The binder covers a mostly hydrophobic patch of strands and loops, edged with acidic side chains, on the cyanophage baseplate Pam3 plug gp18 domain-containing protein.

Here is the target: MDYITIAVPDMNDSFSRVVLNGTAYLMRFTWNDTAQRWMWGLYTTDRTAIIEGVKVVPSFPINLPYGHLELPAGAFGAISELEAVGRQDFLNGNAQFVFMAAQQ

And the starting 76-residue minibinder: SNEQKLEPKQLRMLIRMAANFLKFYSGPYMAEISKSFFRVMKVNGVSDEKIEETIKSAPPEKREEVRKLWEEVKAE

Backbone model:
Amino acid sequence: MDYITIAVPDMNDSFSRVVLNGTAYLMRFTWNDTAQRWMWGLYTTDRTAIIEGVKVVPSFPINLPYGHLELPAGAFGAISELEAVGRQDFLNGNAQFVFMAAQQ
Amino acid sequence: SNEQKLEPKQLRMLIRMAANFLKFYSGPYMAEISKSFFRVMKVNGVSDEKIEETIKSAPPEKREEVRKLWEEVKAE
């Protein structure tokens, strides 16, 4: 599979279990109401943080600066035509959060 | 796995993300992600012109390396 769509819960803060490259993780989406933006994080299933507090910008691989971390091989990001991903934009379909897996 | 068909709007957005990723292409550790973007674009019938446009997002000194990745995907 070259990419998957990841559901972003309609909540201001959520952890969801996802399987990426055959390994389970917890993915966190947090709405920062002051900054008016989504924040992203990835955790092991025992809730150890791999990465936290990453700004979700449209059509940009948000994990790109963090190649030194133990993230699953691939690219994470919100695909969208918007200039910013608003609170409702995952729910209304104006943005989709995706993982593009790196093939071995 | 199964077909990776995208709606036209989704495909445009994915191509934009690929271009943004390639702007920072710096070496072979990014090659497999680059090829994953190209595979989705190939399956969705993205034109040669748009592919070349996307490759041109890469730094000038890396474009031939990235172009070779596209050729590898075409040969699959």

The binder's first helix sets M17 among target S59, F60, P61, G77 and I79, while its second covers target M100 and A102. Nothing here is measured in a lab: all structures and outcomes are computed predictions. Each trial makes several swaps in the best design so far, called the reference.

Does K5E + L6K + R16F raise binding, lower it or leave it unchanged? It lowers predicted binding. In the reference, binder L6 rests on target Y3 and binder R16 on target S59, while K5 has no steady partner. The variant cannot be placed confidently, though a charge replacing leucine may spoil the packing against tyrosine.

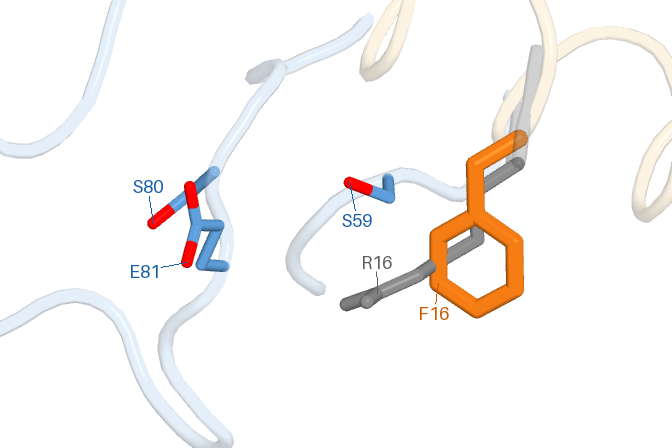
R16F near target S59, S80 and E81, with the old side chain gray, the new one orange and target residues blue. These views use one predicted model apiece and draw its polar contacts as dashes; some don't hold up in repeat predictions, and the text doesn't count them.

Does L14Y + F24N + I33M make the binder hold on better? No, predicted binding is far worse. The original side chains cover target M100 (from L14), F60 and L64 (from F24), and G74 and A102 (from I33). No reliable pose emerges, but small, polar asparagine seems a poor substitute for a ring on hydrophobic surface.

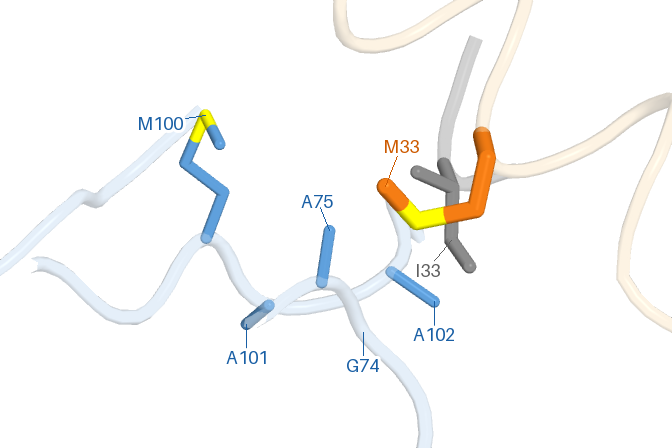
I33M beside target G74, M100 and A102.

Is R12G + E32M + R39L an improvement or a regression? A predicted regression, with an uncertain pose. Binder E32 and R39 only graze the target, whereas R12 forms a salt bridge with target E81. Glycine removes that charge and may also loosen the helix.

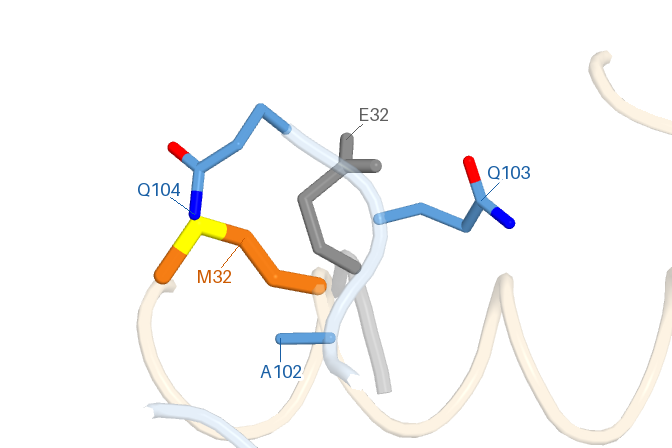
E32M beside target A102, Q103 and Q104.

Which way, if any, does S1N + F24V + I33S move binding? Down, in the prediction. Binder V24 keeps target L64 but loses F60, and binder S33 only brushes target G74 and A102. Binder M17 also leaves target I79, and position 1 loses a faint contact. The smaller side chains probably cover too little surface.

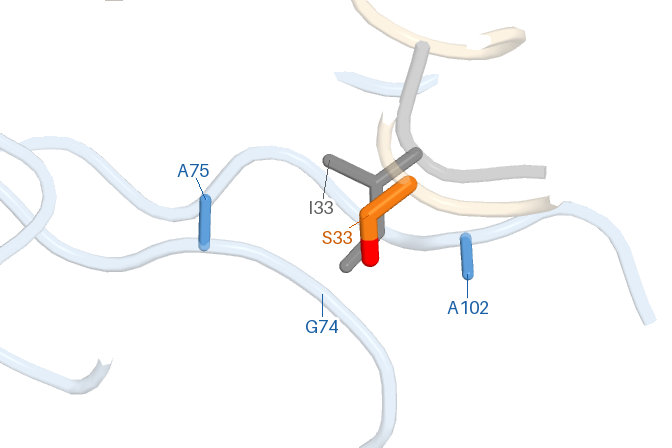
I33S near target G74, A75 and A102.

Does L6D + R12M + F37L improve binding? No, it is predicted to bind worse. The swaps replace the leucine on target Y3, the arginine paired with target E81 and the ring on target A75 and M100. Without a trustworthy pose, any of them could be responsible.

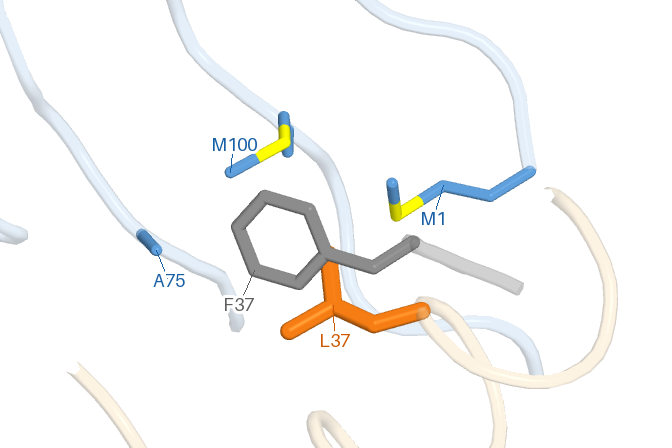
F37L near target M1, A75 and M100.

Is R12W + M13S + M17R a step forward or back? A large step back in predicted binding, with no dependable placement. Besides removing the salt bridge to target E81, it shortens the side chain on target I79 and S80. Arginine at binder position 17 also brings a charge to a largely nonpolar site, which is likely costly.

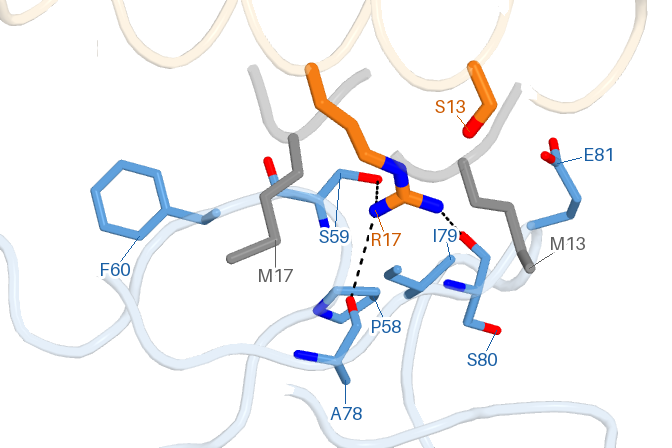
M17R and M13S near target S59, F60, I79 and S80.

Does binding rise, fall or hold with R12H + R16Q + N20Q? It is predicted to fall. In the reference, binder R12 pairs with target E81, while binder R16 leans on target S59 and binder N20 hydrogen-bonds to that serine's backbone. The new pose is uncertain, but giving up arginines beside an acidic edge plausibly hurts.

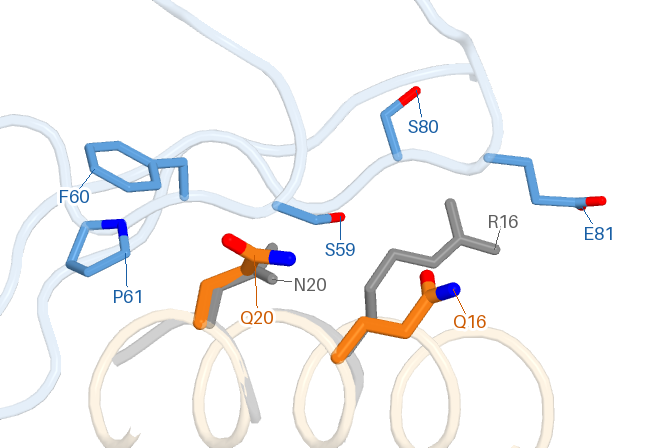
N20Q and R16Q near target S59, F60 and E81.

Does N2S + E3L + E32D make for a better binder? Yes, predicted binding goes up, and this becomes the reference. Binder positions 2 and 3 have no steady contact before or after, but the shorter D32 settles against target A102, which glutamate only skimmed. Binder M17, Y25 and Y29 gain target V98, L64 and A73 respectively, while binder F21 leaves L64. The gain may reflect a subtle reseating, with no single swap taking the credit.

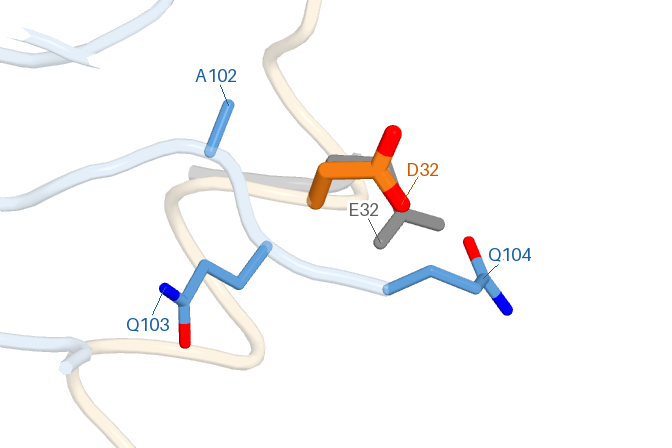
E32D beside target A102, Q103 and Q104.

Is K9Q + M17W + F21S an advance or a setback? A large predicted setback. Binder W17 touches more of the target than methionine does, even hydrogen-bonding to the backbone of target F60. But Q9 loses the hydrogen bond to target N94, S21 keeps target P61 without A75, and binder L14, Y25 and Y29 lose packing. The bulky tryptophan may gain its contacts at its neighbours' expense.

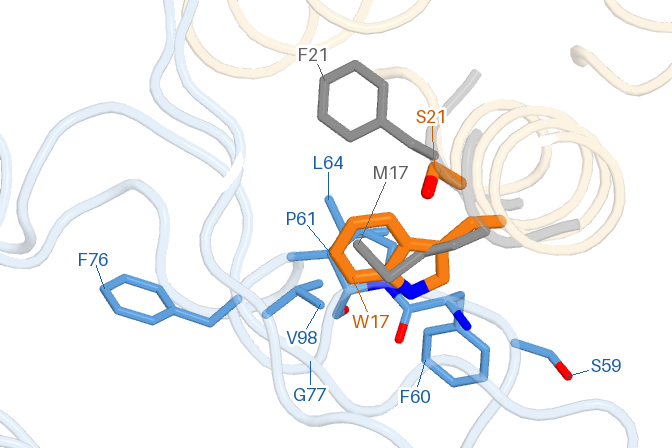
M17W and F21S among target F60, P61, F76 and V98.

What does F24S + I33K + S36R do to binding? Predicted binding drops sharply, and no pose is convincing. Serine replaces the ring on target F60 and L64, and lysine brings charge to target G74 and A102. Binder S36 fits closely, hydrogen-bonding to target D2 and the backbone of A101 and Q103, so arginine may lack room.

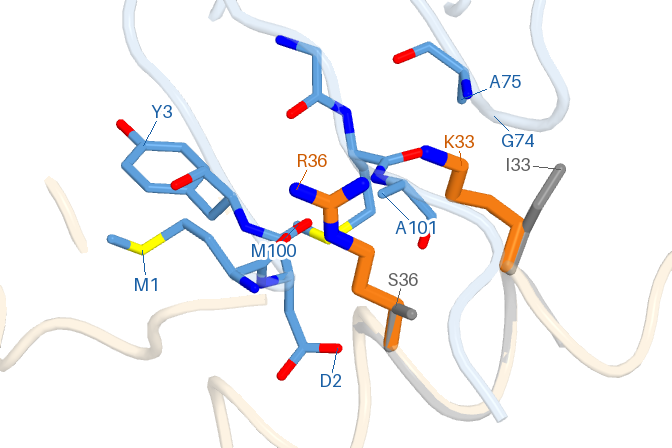
I33K and S36R, laid onto the earlier design's pose, near target D2, G74 and M100.

Does M13L + F24Y + D32E tighten binding? No, predicted binding stays about the same, so the reference stands. Binder L13 keeps target I79 and S80 and adds E81, while Y24 and E32 keep their predecessors' partners. Elsewhere, new packing may offset hydrogen bonds lost by binder K9 and R16.

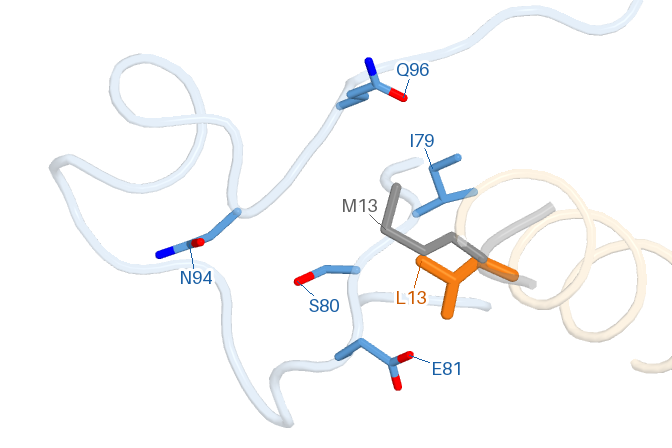
M13L beside target I79, S80 and E81.

Is M13G + F24Y + I33V an improvement or a regression? A large predicted improvement, and all three swaps enter the reference. Binder G13 gives up packing on target I79 and S80, but its backbone hydrogen-bonds to target S59. Binder L14 now reaches target I79, R12 lies against target E81, and R16 bonds to the backbone of target S80. Binder Y24 keeps target F60 but not L64, and V33 keeps target G74 and A102, though binder S36 loses some contacts. Glycine usually destabilizes helices, yet here it may let the helix sit closer, an idea this combination cannot isolate.

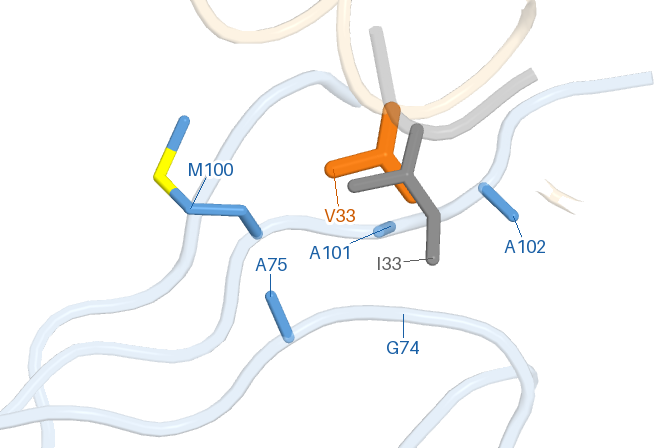
I33V beside target G74, M100 and A102.

Does Q4S + M17A + F37Y increase binding, decrease it or neither? It greatly decreases predicted binding. Binder M17 spans target S59, P61, A75, F76, G77, I79 and V98, whereas alanine reaches only S59, probably leaving a hollow. Binder Y37 still meets target M100 and position 4 stays peripheral, but binder R39 loses its salt bridge to target D2.

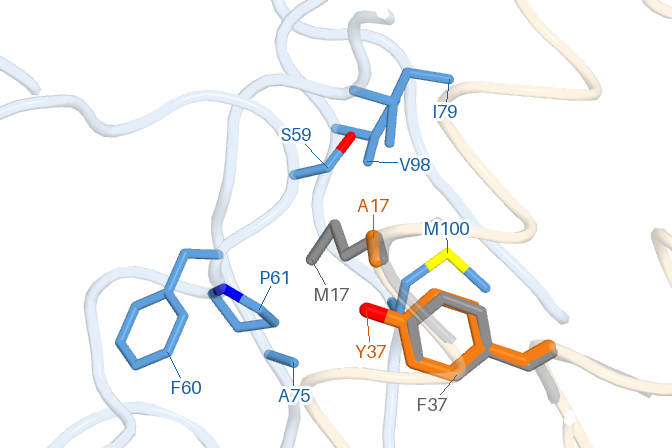
M17A and F37Y near target S59, I79, V98 and M100.

Does L3Y + Y29W + F37I help the binder bind? No, predicted binding is about level, and the swaps are not kept. The binder's new Y3 adds a hydrogen bond to target D2, W29 spreads onto target P72 and G74, and I37 retains target M100. Packing lost by binder R12 and L14 may cancel the gains.

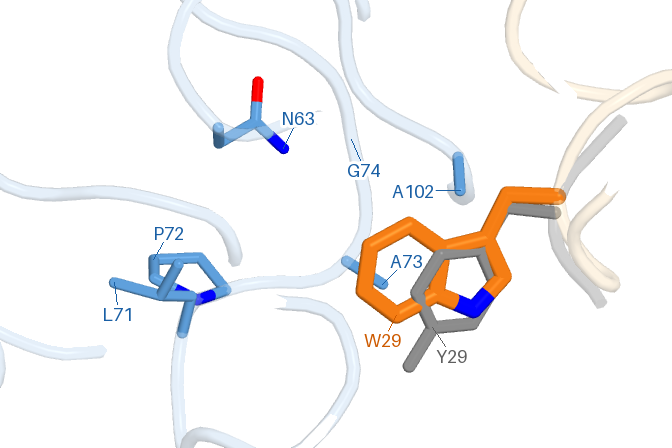
Y29W near target P72, A73, G74 and A102.

Is N20Y + F37W + R39A a gain or a loss? A large predicted loss. Binder Y20 lies on target S59 and F60 without asparagine's hydrogen bond to the backbone, and A39 forfeits the salt bridge to target D2. Binder W37 stays on target M100, but binder L14 slips off it. Larger rings apparently do not make up for those polar links.

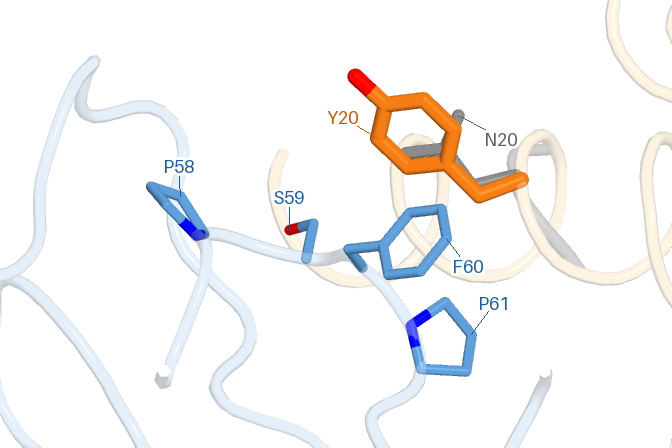
N20Y beside target S59, F60 and P61.

How does binding respond to M17T + D32Q + S36K? It is predicted to fall steeply. Binder T17 reaches only target F60 and I79, Q32 loses the hydrogen bond to target Q104, and K36 loses the one to target A101's backbone. Binder G13 also lets go of target S59. New contacts elsewhere, including binder R16's salt bridge to target E83, seem unable to compensate.

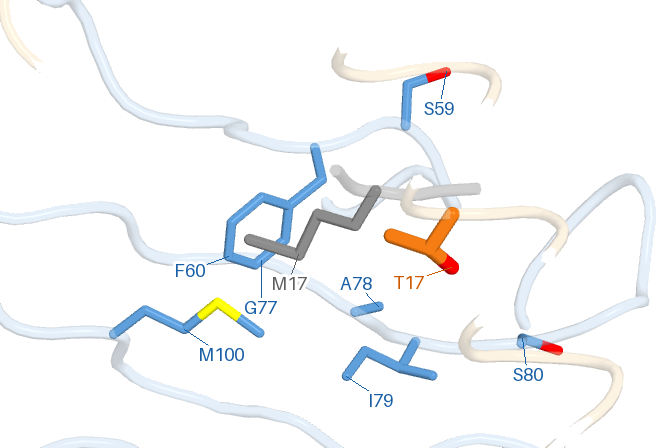
M17T among target S59, F60, G77 and I79.

Does L14P + Y24Q + S36Y give a firmer hold? No, predicted binding is far worse, and the pose is unresolved. Proline replaces the leucine on target I79 and M100 and probably disrupts the first helix. Binder position 24 also loses its ring on target F60, and tyrosine may crowd serine's spot by target A101.

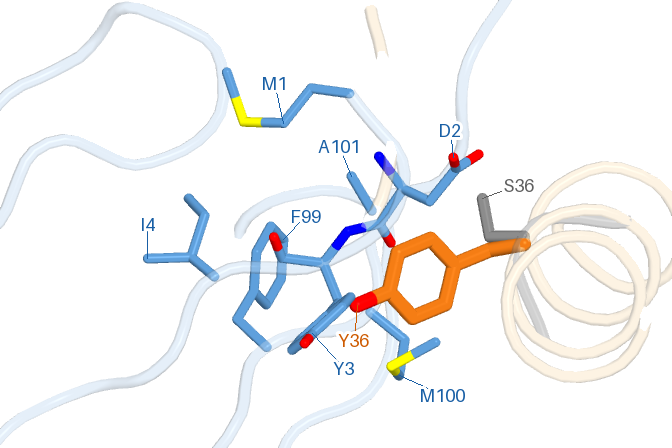
S36Y, laid onto the earlier design's pose, near target D2, M100 and A101.

Is L3Q + L14F + D32A better or worse than the reference? Neither: it is predicted to perform on par, and the reference stays. Binder F14 keeps target I79 and M100 and adds target Y3. Binder Q3 leaves target D2, and A32 keeps target A102 without the bond to Q104. Either those edge contacts matter little or the added packing balances their loss.

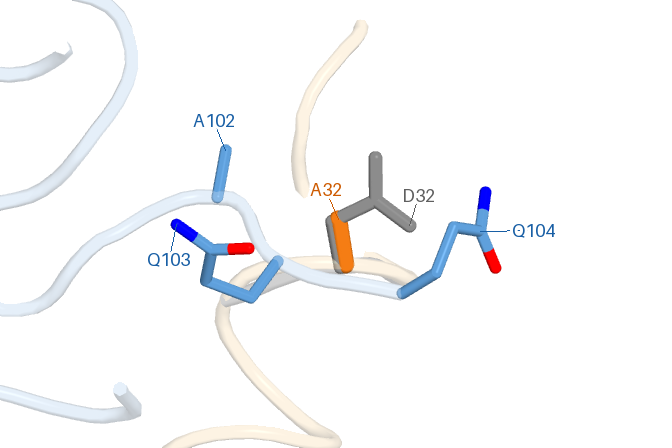
D32A beside target A102, Q103 and Q104.

The best design overall carries N2S + E3L + M13G + F24Y + E32D + I33V. It is predicted to bind far better than the start, with a confidently modelled interface.

Its sequence is: SSLQKLEPKQLRGLIRMAANFLKYYSGPYMADVSKSFFRVMKVNGVSDEKIEETIKSAPPEKREEVRKLWEEVKAE

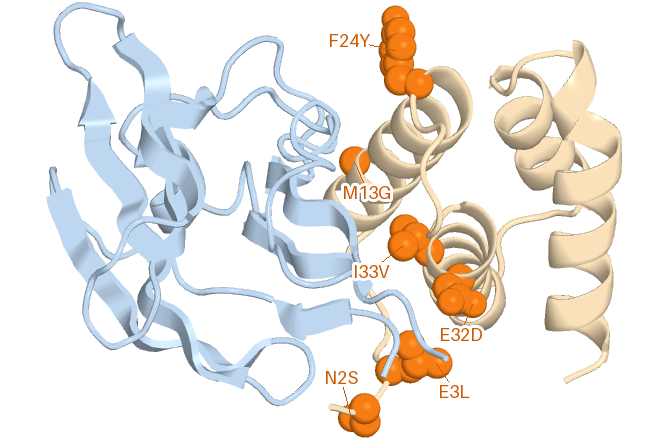
The final complex, with the target pale blue, the binder pale orange and side chains that differ from the start as orange spheres.

So what does this target want? Since the swaps come in groups, each lesson is an inference. At the centre, the predictions favor a flexible, hydrophobic methionine at binder position 17, between target P61, I79 and V98. Around it they favor leucine or phenylalanine at binder position 14, aromatic rings at 21 and 24, valine or isoleucine at 33, and phenylalanine or isoleucine at 37, against target M100.

Near the target's S59 and A101, they favor compact residues that make hydrogen bonds: binder G13, N20 and S36. At the acidic edges, they favor binder R12 and R39 opposite target E81 and D2. Binder positions 3, 29 and 32 look more forgiving. The predictions argue against shrinking, charging or enlarging binder M17, removing the ring at 24, putting polar side chains at 33, adding bulk at 36 or placing proline in the first helix.